# Reshaping a minibinder's interface with protease inhibitor Inh

The target is the protease inhibitor Inh from Terriglobia, possibly a single domain of it, and the binder is a helical miniprotein of 80 residues. Every structure and outcome here is a computed prediction, with no experiment behind it.

Target sequence: MKTALTLFAITVLPAAAADISGSWKLDGHLENVQIHRVCTLQQTDHKLSGKCKNATDEVVLAGEVDGNNVVWKYEVTYDGSKLTLTFNGTLESATVKGSIETPGAKGDFTATKQ

Starting design: SSILKAAIAMAVGASEEEKEELFEEVRRRLSESKMEEIIRALEEKEKEEKNEERRGLIQAEINFLNDVIRRAREEEEEEQ

Structure prediction before any mutation:
């Protein structure tokens, strides 16, 4: 009877709810080209993983979180050629804002939690 | 550099309208023979590049220029 109530302590071992886990609307620019994707992110400790998709494809996201600093990368492909985009941002509330970089181009982004 | 930026735009999913603007800009500035010359130089550069990411960017530039040439040839054939 009272022992059933102590089961509260049990399992707090599921992965803790992460600050950035969830579904995010990614909007940005790389040079003059707009980038729009929906990203489903998972944070475990300092590690970030997930997937981002648009109307035509889906890419795998990986990165890290350190306090409010968030960094992630994903790869896009053009006729077999691969290009890595690096996102460096700061999390405030339900928004991540920052820069997009690849060798040869720079841009900005905003990710908004859905 | 402007070719690199155009290739990056293609890779990140430029719209069909954005693609047409990029193709037209390059065709205004470069003849087909000049584009072929640039492709040859990029192919040599790719052979010497050991960094995978930079090689991928060189390949993307090559693919973009080949795409411009292909479209230009198709348009010329349709006009005749």
């Amino acid at each position: 009877m009272k022992t059933a109530l102590t089961l509260f302590a049990i399992t707090v071992l599921p992965a803790a709810a992460a600050d950035i886990s969830g579904s995010w609307k990614l909007d940005g620019h790389l040079e003059n080209v707009q980038i729009h994707r929906v990203c489903t992110l998972q944070q475990t400790d300092h590690k970030l993983s997930g997937k981002c998709k648009n109307a035509t494809d889906e890419v795998v996201l990986a990165g890290e979180v350190d306090g409010n600093n968030v960094v992630w990368k994903y790869e896009v492909t053009y006729d077999g050629s691969k290009l890595t985009l690096t996102f460096n941002g700061t999390l405030e509330s339900a928004t991540v804002k920052g820069s997009i970089e690849t060798p040869g181009a720079k841009g900005d982004f905003t990710a908004t939690k859905q | 550099s402007s070719i690199l930026k155009a290739a990056i735009a293609m890779a990140v999913g430029a719209s069909e309208e954005e693609k047409e603007e990029l193709f037209e800009e390059v065709r205004r500035r470069l003849s087909e023979s000049k584009m072929e010359e640039i492709i040859r130089a990029l192919e040599e550069k790719e052979k010497e590049e050991k960094n995978e990411e930079r090689r991928g960017l060189i390949q993307a530039e090559i693919n973009f220029l080949n795409d411009v040439i292909r479209r230009a040839r198709e348009e010329e054939e349709e006009e005749q």

The starting design lays helices 1 and 4 against the target's strands and adjoining loops. On helix 1, Ile8 rests on target Leu30, Leu83 and Gly104, and Val12 on target Val33, Ile35 and Leu85. Binder Ala9, Met10 and Ala11 fill in between, while Lys5 forms a salt bridge with target Glu31.

On helix 4, Glu53 and Leu57 cover target Pro103, with Leu57 also reaching target Leu83. Further along, Gln59, Asn63 and Phe64 meet the target's turn from Tyr78 to Ser81, where Asn63 supplies hydrogen bonds.

Each round makes substitutions in the parent, the best design so far, and is compared with it. Residues belong to the binder unless marked as the target's.

## Round 1

Lys5→Glu, Ile8→Val, Gly56→Pro and Phe64→Gln together give a far poorer predicted binder. The variant has no reliable placement, so any explanation rests on the parent. Glu5 would face target Glu31 with a like charge, Val8 would reach less far toward target Leu30 and Leu83, proline could distort helix 4, and Gln64 gives up aromatic packing on target Tyr78. Any of these could contribute.

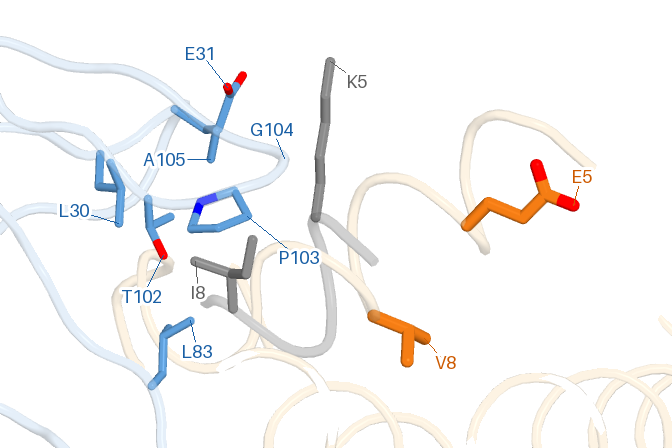
Ile8→Val and Lys5→Glu are overlaid on the parent's pose near target Leu30, Glu31 and Leu83, with old side chains gray, new ones orange and target residues blue. Throughout, dashed lines are the polar contacts of just the one model drawn; the text counts only contacts that most of the models share.

## Round 2

Pairing Ile8→Val with Leu57→Asp has a strongly negative predicted effect, and again the binder cannot be placed with confidence. Both original side chains lie against target Leu83. Shortening one and charging the other probably leaves that hydrophobic patch poorly covered.

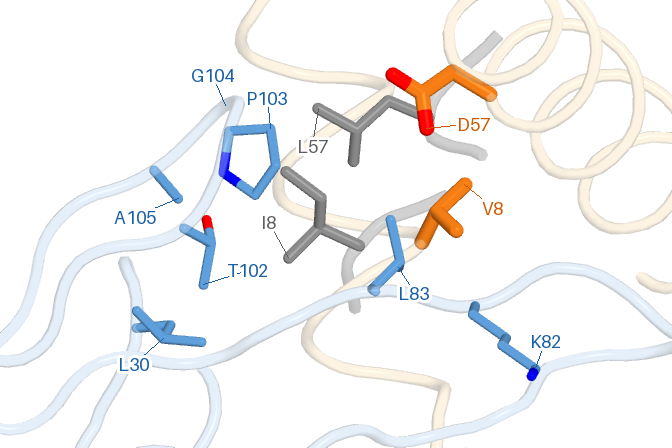
Ile8→Val and Leu57→Asp are shown with target Leu30, Leu83 and Pro103.

## Round 3

With Gly56→Ser and Ala60→Met, the design is superior by the score and becomes the parent. The original small residues only graze the target. Ser56 now hydrogen-bonds to the backbone of target Lys82, and Met60 extends across target Tyr78, Ser81 and Leu83. A flexible, nonpolar methionine suits an aromatic and aliphatic surface, and the pair seems to fill unused space, though their shares of the gain cannot be separated.

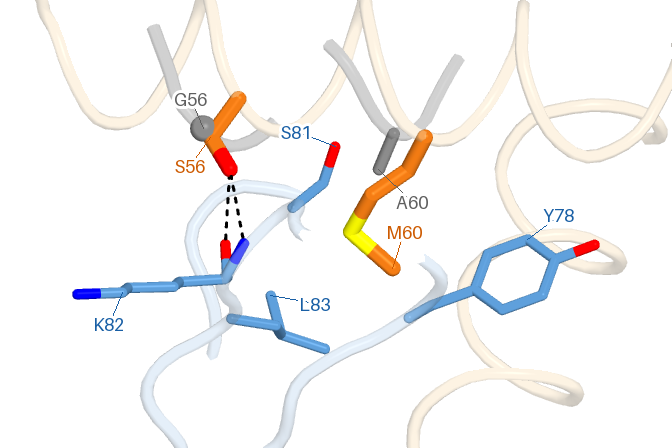
Ala60→Met and Gly56→Ser are shown beside target Tyr78, Ser81, Lys82 and Leu83.

## Round 4

Glu53→Tyr with Asp67→Met is predicted to be very harmful. Tyr53 stays on target Pro103 and adds a hydrogen bond to the backbone of target Thr84, which looks benign. Asp67, however, hydrogen-bonds to target Tyr78 in the parent, and Met67 hardly reaches that residue. Losing this bond may matter more than removing a negative charge near target Asp79, although a cost from the bulky tyrosine remains possible.

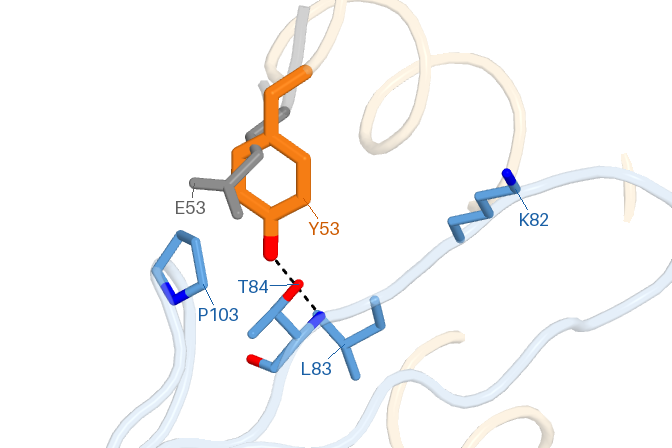
Glu53→Tyr is shown with target Lys82, Leu83, Thr84 and Pro103.

## Round 5

The variant carrying Ala11→Ser and Phe64→Leu is far inferior by the score. Ala11 lightly borders target Val76, Thr77, Tyr78 and Leu83, whereas Ser11 settles against target Val76. Position 64 only brushes target Tyr78 with either side chain. A hydroxyl may be costly in these largely nonpolar surroundings, but the contacts do not explain so large a drop.

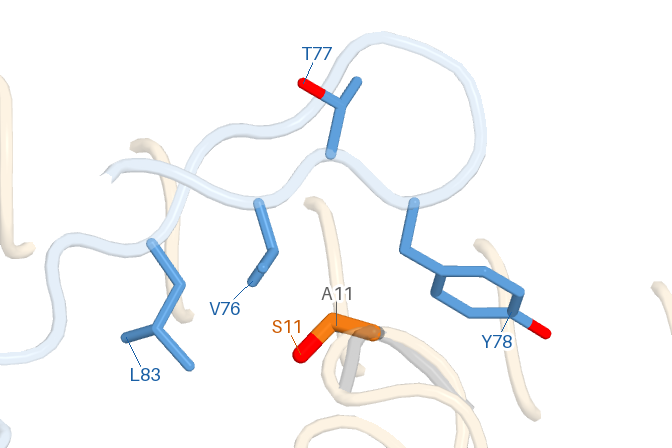
Ala11→Ser is shown among target Val76, Thr77, Tyr78 and Leu83.

## Round 6

Ile8→Met and Leu57→Ser make a much poorer predicted binder, with no dependable pose. In the parent, Ile8 nestles among target Leu30, Leu83, Gly104 and Ala105, and Leu57 covers target Pro103. As in round 2, a reshaped position 8 accompanies a polar position 57, suggesting that the interface cannot absorb both disturbances at once.

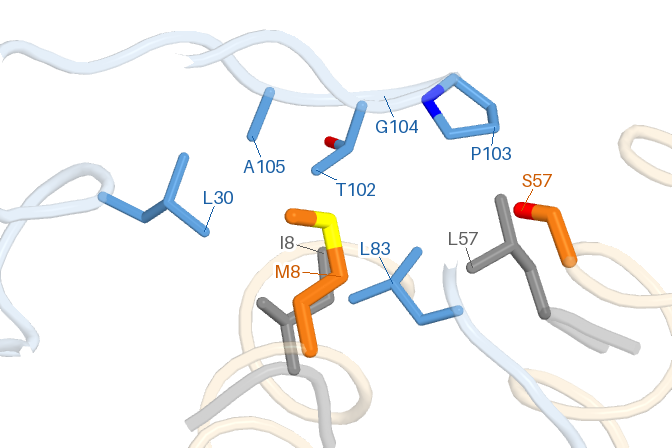
Ile8→Met and Leu57→Ser appear with target Leu30, Leu83, Pro103 and Ala105.

## Round 7

Glu18→Asp and Met60→Ile are predicted to be harmless, but bring no gain and are not kept. Asp18, on helix 2, loses a glancing contact with target Gln34. Ile60 holds target Tyr78 and Ser81 but no longer reaches target Leu83, and Asn63 loses its hydrogen bond to target Ser81. Position 60 apparently accepts more than one hydrophobic shape.

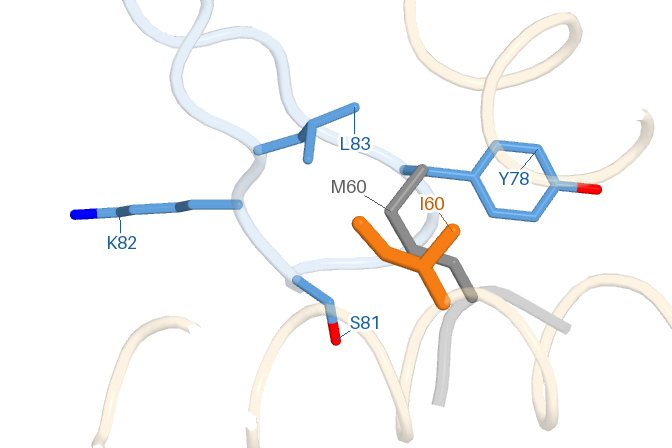
Met60→Ile is shown against target Tyr78, Ser81, Lys82 and Leu83.

## Round 8

For Ala11→Pro with Val12→Ile, the predicted effect is strongly negative, and no trustworthy complex emerges. Proline lacks the amide hydrogen that a helix uses for backbone bonding, so it may deform helix 1 where it meets the target. The larger Ile12 could also crowd the spot that valine occupies against target Val33, Ile35 and Leu85.

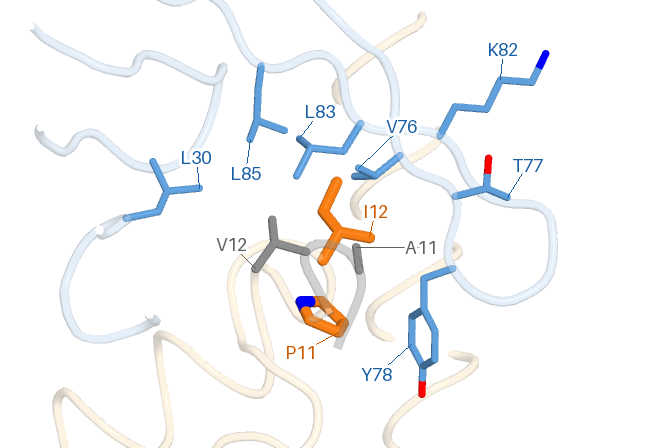
Val12→Ile and Ala11→Pro are laid onto the parent's pose near target Val76, Tyr78, Leu83 and Leu85.

## Round 9

Lys5→Ala plus Glu18→Asp is inferior by the score. Alanine gives up both the salt bridge and the packing with target Glu31, and only skims target Val33, from which Val12 also withdraws. Asp18 again has no lasting contact. Since it is tolerated in round 7, trimming position 5 is the likelier cause.

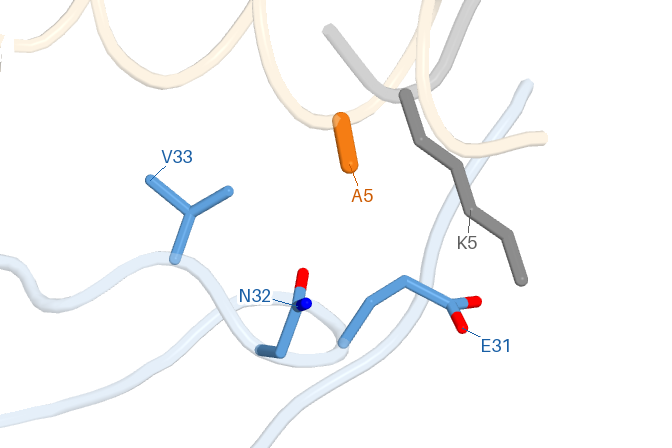
Lys5→Ala is shown next to target Glu31, Asn32 and Val33.

## Round 10

Val12→Ala and Asp67→Asn leave the score about level, so the parent stays. Ala12 retains target Ile35 but lets go of target Val33 and Leu85. Asn67 keeps the hydrogen bond to target Tyr78 and replaces the like-charge encounter with target Asp79 by a hydrogen bond, while Ala11 gains packing on target Tyr78. A hydrophobic loss may be cancelling a polar gain, or both may be small.

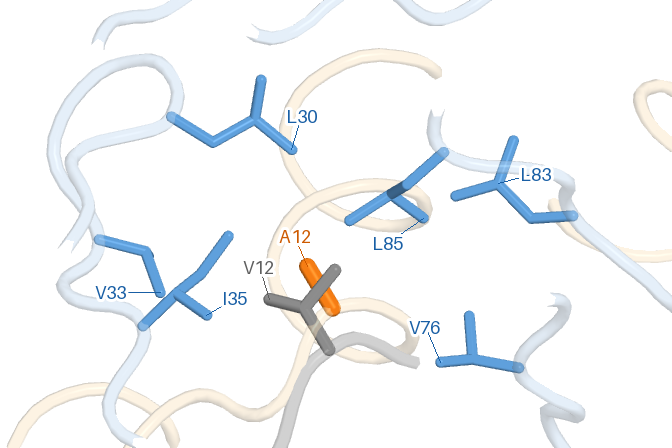
Val12→Ala is shown with target Val33, Ile35, Leu85 and their neighbours.

## Round 11

Together, Ala11→Lys, Glu18→Asp, Gln59→Glu and Asp67→Glu are predicted to be severely harmful. The binder adopts a different pose, with Lys11 just touching target Glu31 and Asn32, away from the alanine's site by target Val76. Positions 18, 59 and 67 lose their respective contacts with target Gln34, Ser81 and Tyr78. Lysine probably does not fit the original site, and the glutamates may be unwelcome around the turn bearing target Asp79.

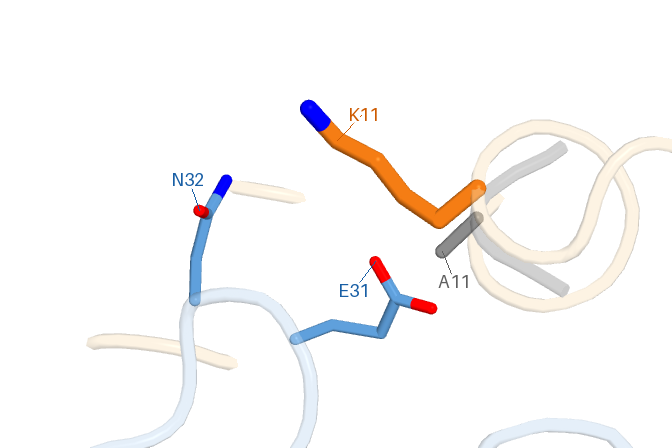
Ala11→Lys is shown near target Glu31 and Asn32, with the parent laid onto the new pose.

## Round 12

Ile8→Met with Ser56→Pro yields a poorer predicted binder. Met8 keeps target Leu30 and Ala105 but loses target Leu83 and Gly104, and Pro56 cannot donate serine's hydrogen bond to target Lys82. Packing also lapses between Lys5 and target Glu31, and between Val12 and target Leu85. Both helices seem less well seated, so neither substitution can take the blame alone.

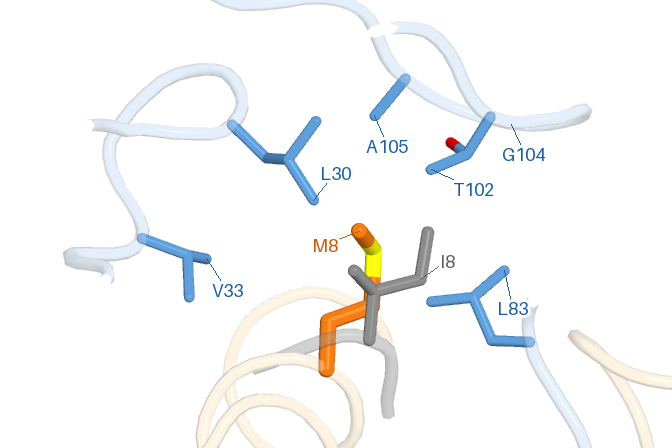
Ile8→Met is shown among target Leu30, Leu83, Gly104 and Ala105.

## Round 13

The predicted effect of Lys5→Leu with Asp67→Asn is strongly positive, and both pass into the new parent. Leu5 forgoes the salt bridge but lies against target Glu31 and Val33. Asn67 preserves the hydrogen bond to target Tyr78 without placing a negative charge by target Asp79.

Packing shifts elsewhere too. Leu4 gains target Gly104, Ala11 target Val76 and Leu57 target Leu83, while Ile8 releases target Leu30 and Gly104, and Val12 target Val33. Better nonpolar cover and relief of repulsion plausibly both help. Asn67 also appears in the level result of round 10, but neither substitution is tested alone.

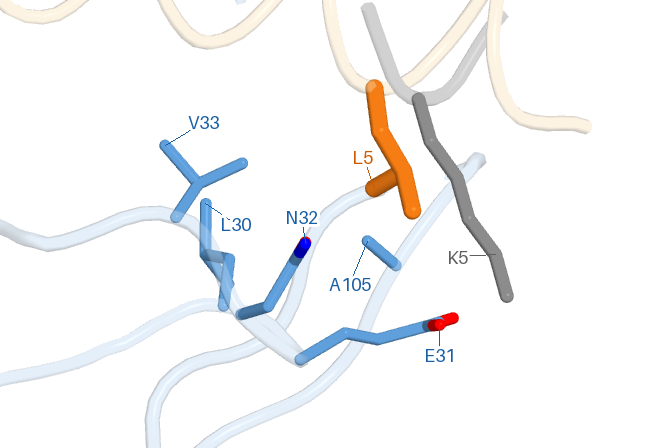
Lys5→Leu is shown beside target Leu30, Glu31 and Val33.

## Round 14

With Ala11→Lys and Leu57→Tyr, the design is far inferior by the score and finds no convincing pose. In the parent, Ala11 sits directly on target Val76, and Leu57 on target Leu83 and Pro103. Both replacements are larger and more polar, and may hold the helices off this surface.

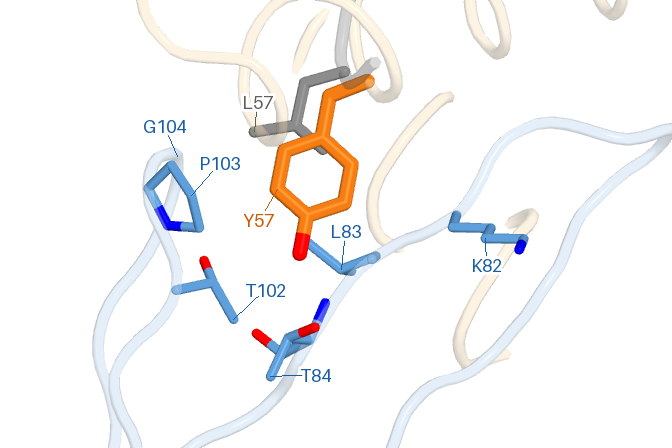
Leu57→Tyr is overlaid on the parent's pose near target Leu83, Thr84 and Pro103.

## Round 15

Leu5→Thr and Gln59→Ala produce a much poorer predicted binder. Thr5 still meets target Val33 but falls short of target Glu31, while position 59 remains marginal to target Ser81. This points tentatively to position 5, where threonine is shorter and less favorable in a helix, echoing the alanine of round 9.

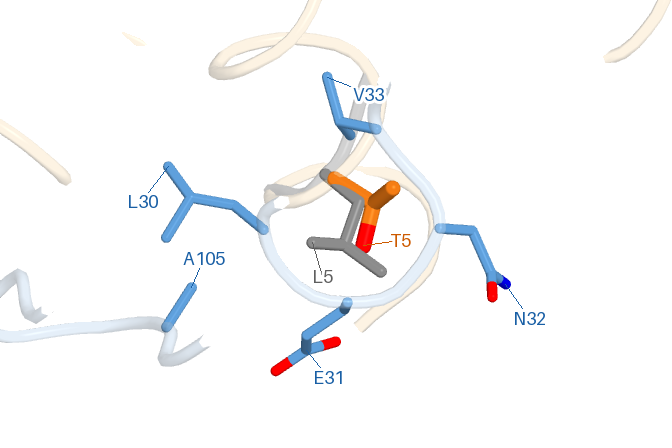
Leu5→Thr is shown with target Glu31, Asn32 and Val33.

## Round 16

Leu5→Met with Glu53→Lys has an essentially neutral predicted effect, and neither is carried forward. Met5 keeps target Glu31 and Val33 and adds target Leu30 and Ala105. Lys53 trades packing on target Pro103 for a hydrogen bond to target Thr84. Methionine looks like a workable alternative to leucine, although the substitutions could be offsetting each other.

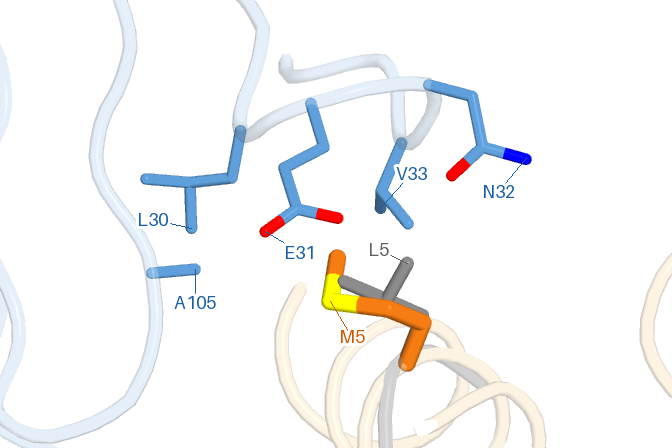
Leu5→Met appears among target Leu30, Glu31, Val33 and Ala105.

## Round 17

Lys19→Glu, Leu30→Tyr, Glu53→Gln and Glu76→Arg, all in the binder, are together predicted to be helpful, and all are kept. Only position 53 has a steady target contact, and glutamine rests on target Pro103 as glutamate does. Positions 19, 30 and 76 lie in helix 2, a loop and helix 4. The contacts do not account for the gain, which might reflect a neutral side chain by target Pro103 or changes within the binder itself.

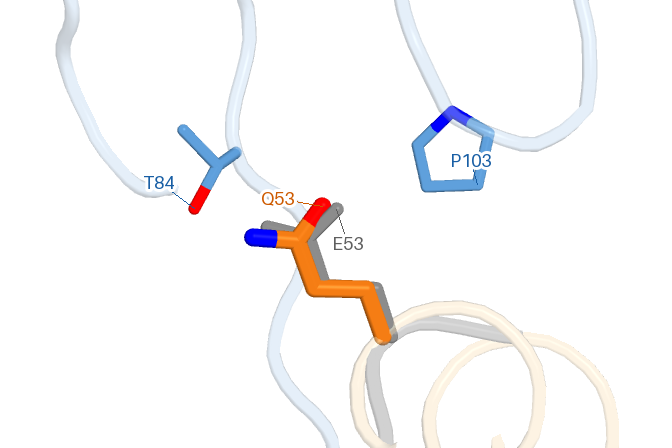
Glu53→Gln is shown with target Thr84 and Pro103.

## The final design

The round 17 design is the best overall, a far better predicted binder than the start, with a confidently modelled interface. It carries Gly56→Ser and Ala60→Met from round 3, Lys5→Leu and Asp67→Asn from round 13, and the four substitutions of round 17.

Final sequence: SSILLAAIAMAVGASEEEEEELFEEVRRRYSESKMEEIIRALEEKEKEEKNEQRRSLIQMEINFLNNVIRRAREEREEEQ

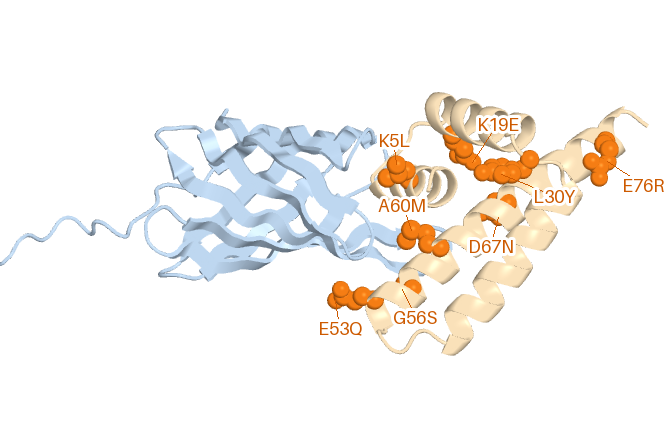
The final complex is shown with the target pale blue, the binder pale orange and the side chains that differ from the start as orange spheres.

## What this target wants from a binder

Because substitutions always come in groups here, preferences at single positions are inferences. On helix 1, the predictions favor a closely fitted nonpolar face. Position 5 does best with a long hydrophobic side chain, leucine or methionine, over target Glu31 and Val33, and the salt bridge there appears dispensable. Isoleucine is favored at position 8 against target Leu83, and alanine at 11 against target Val76. Valine serves at 12 against target Ile35, where alanine also seems tolerable.

On helix 4, the predictions favor Leu57 on target Pro103 and methionine, or possibly isoleucine, at 60 on target Tyr78. Neutral polar residues surround them. Gln53 lies on target Pro103, Ser56 hydrogen-bonds to the backbone of target Lys82, and Asn63 and Asn67 between them bond to target Tyr78, Asp79 and Ser81.

The predictions argue against proline in either contact helix, short or acidic residues at 5, larger or polar residues at 11, and replacing Ile8 or Leu57. At 67, they favor keeping the hydrogen bond to target Tyr78 while avoiding a negative charge beside target Asp79.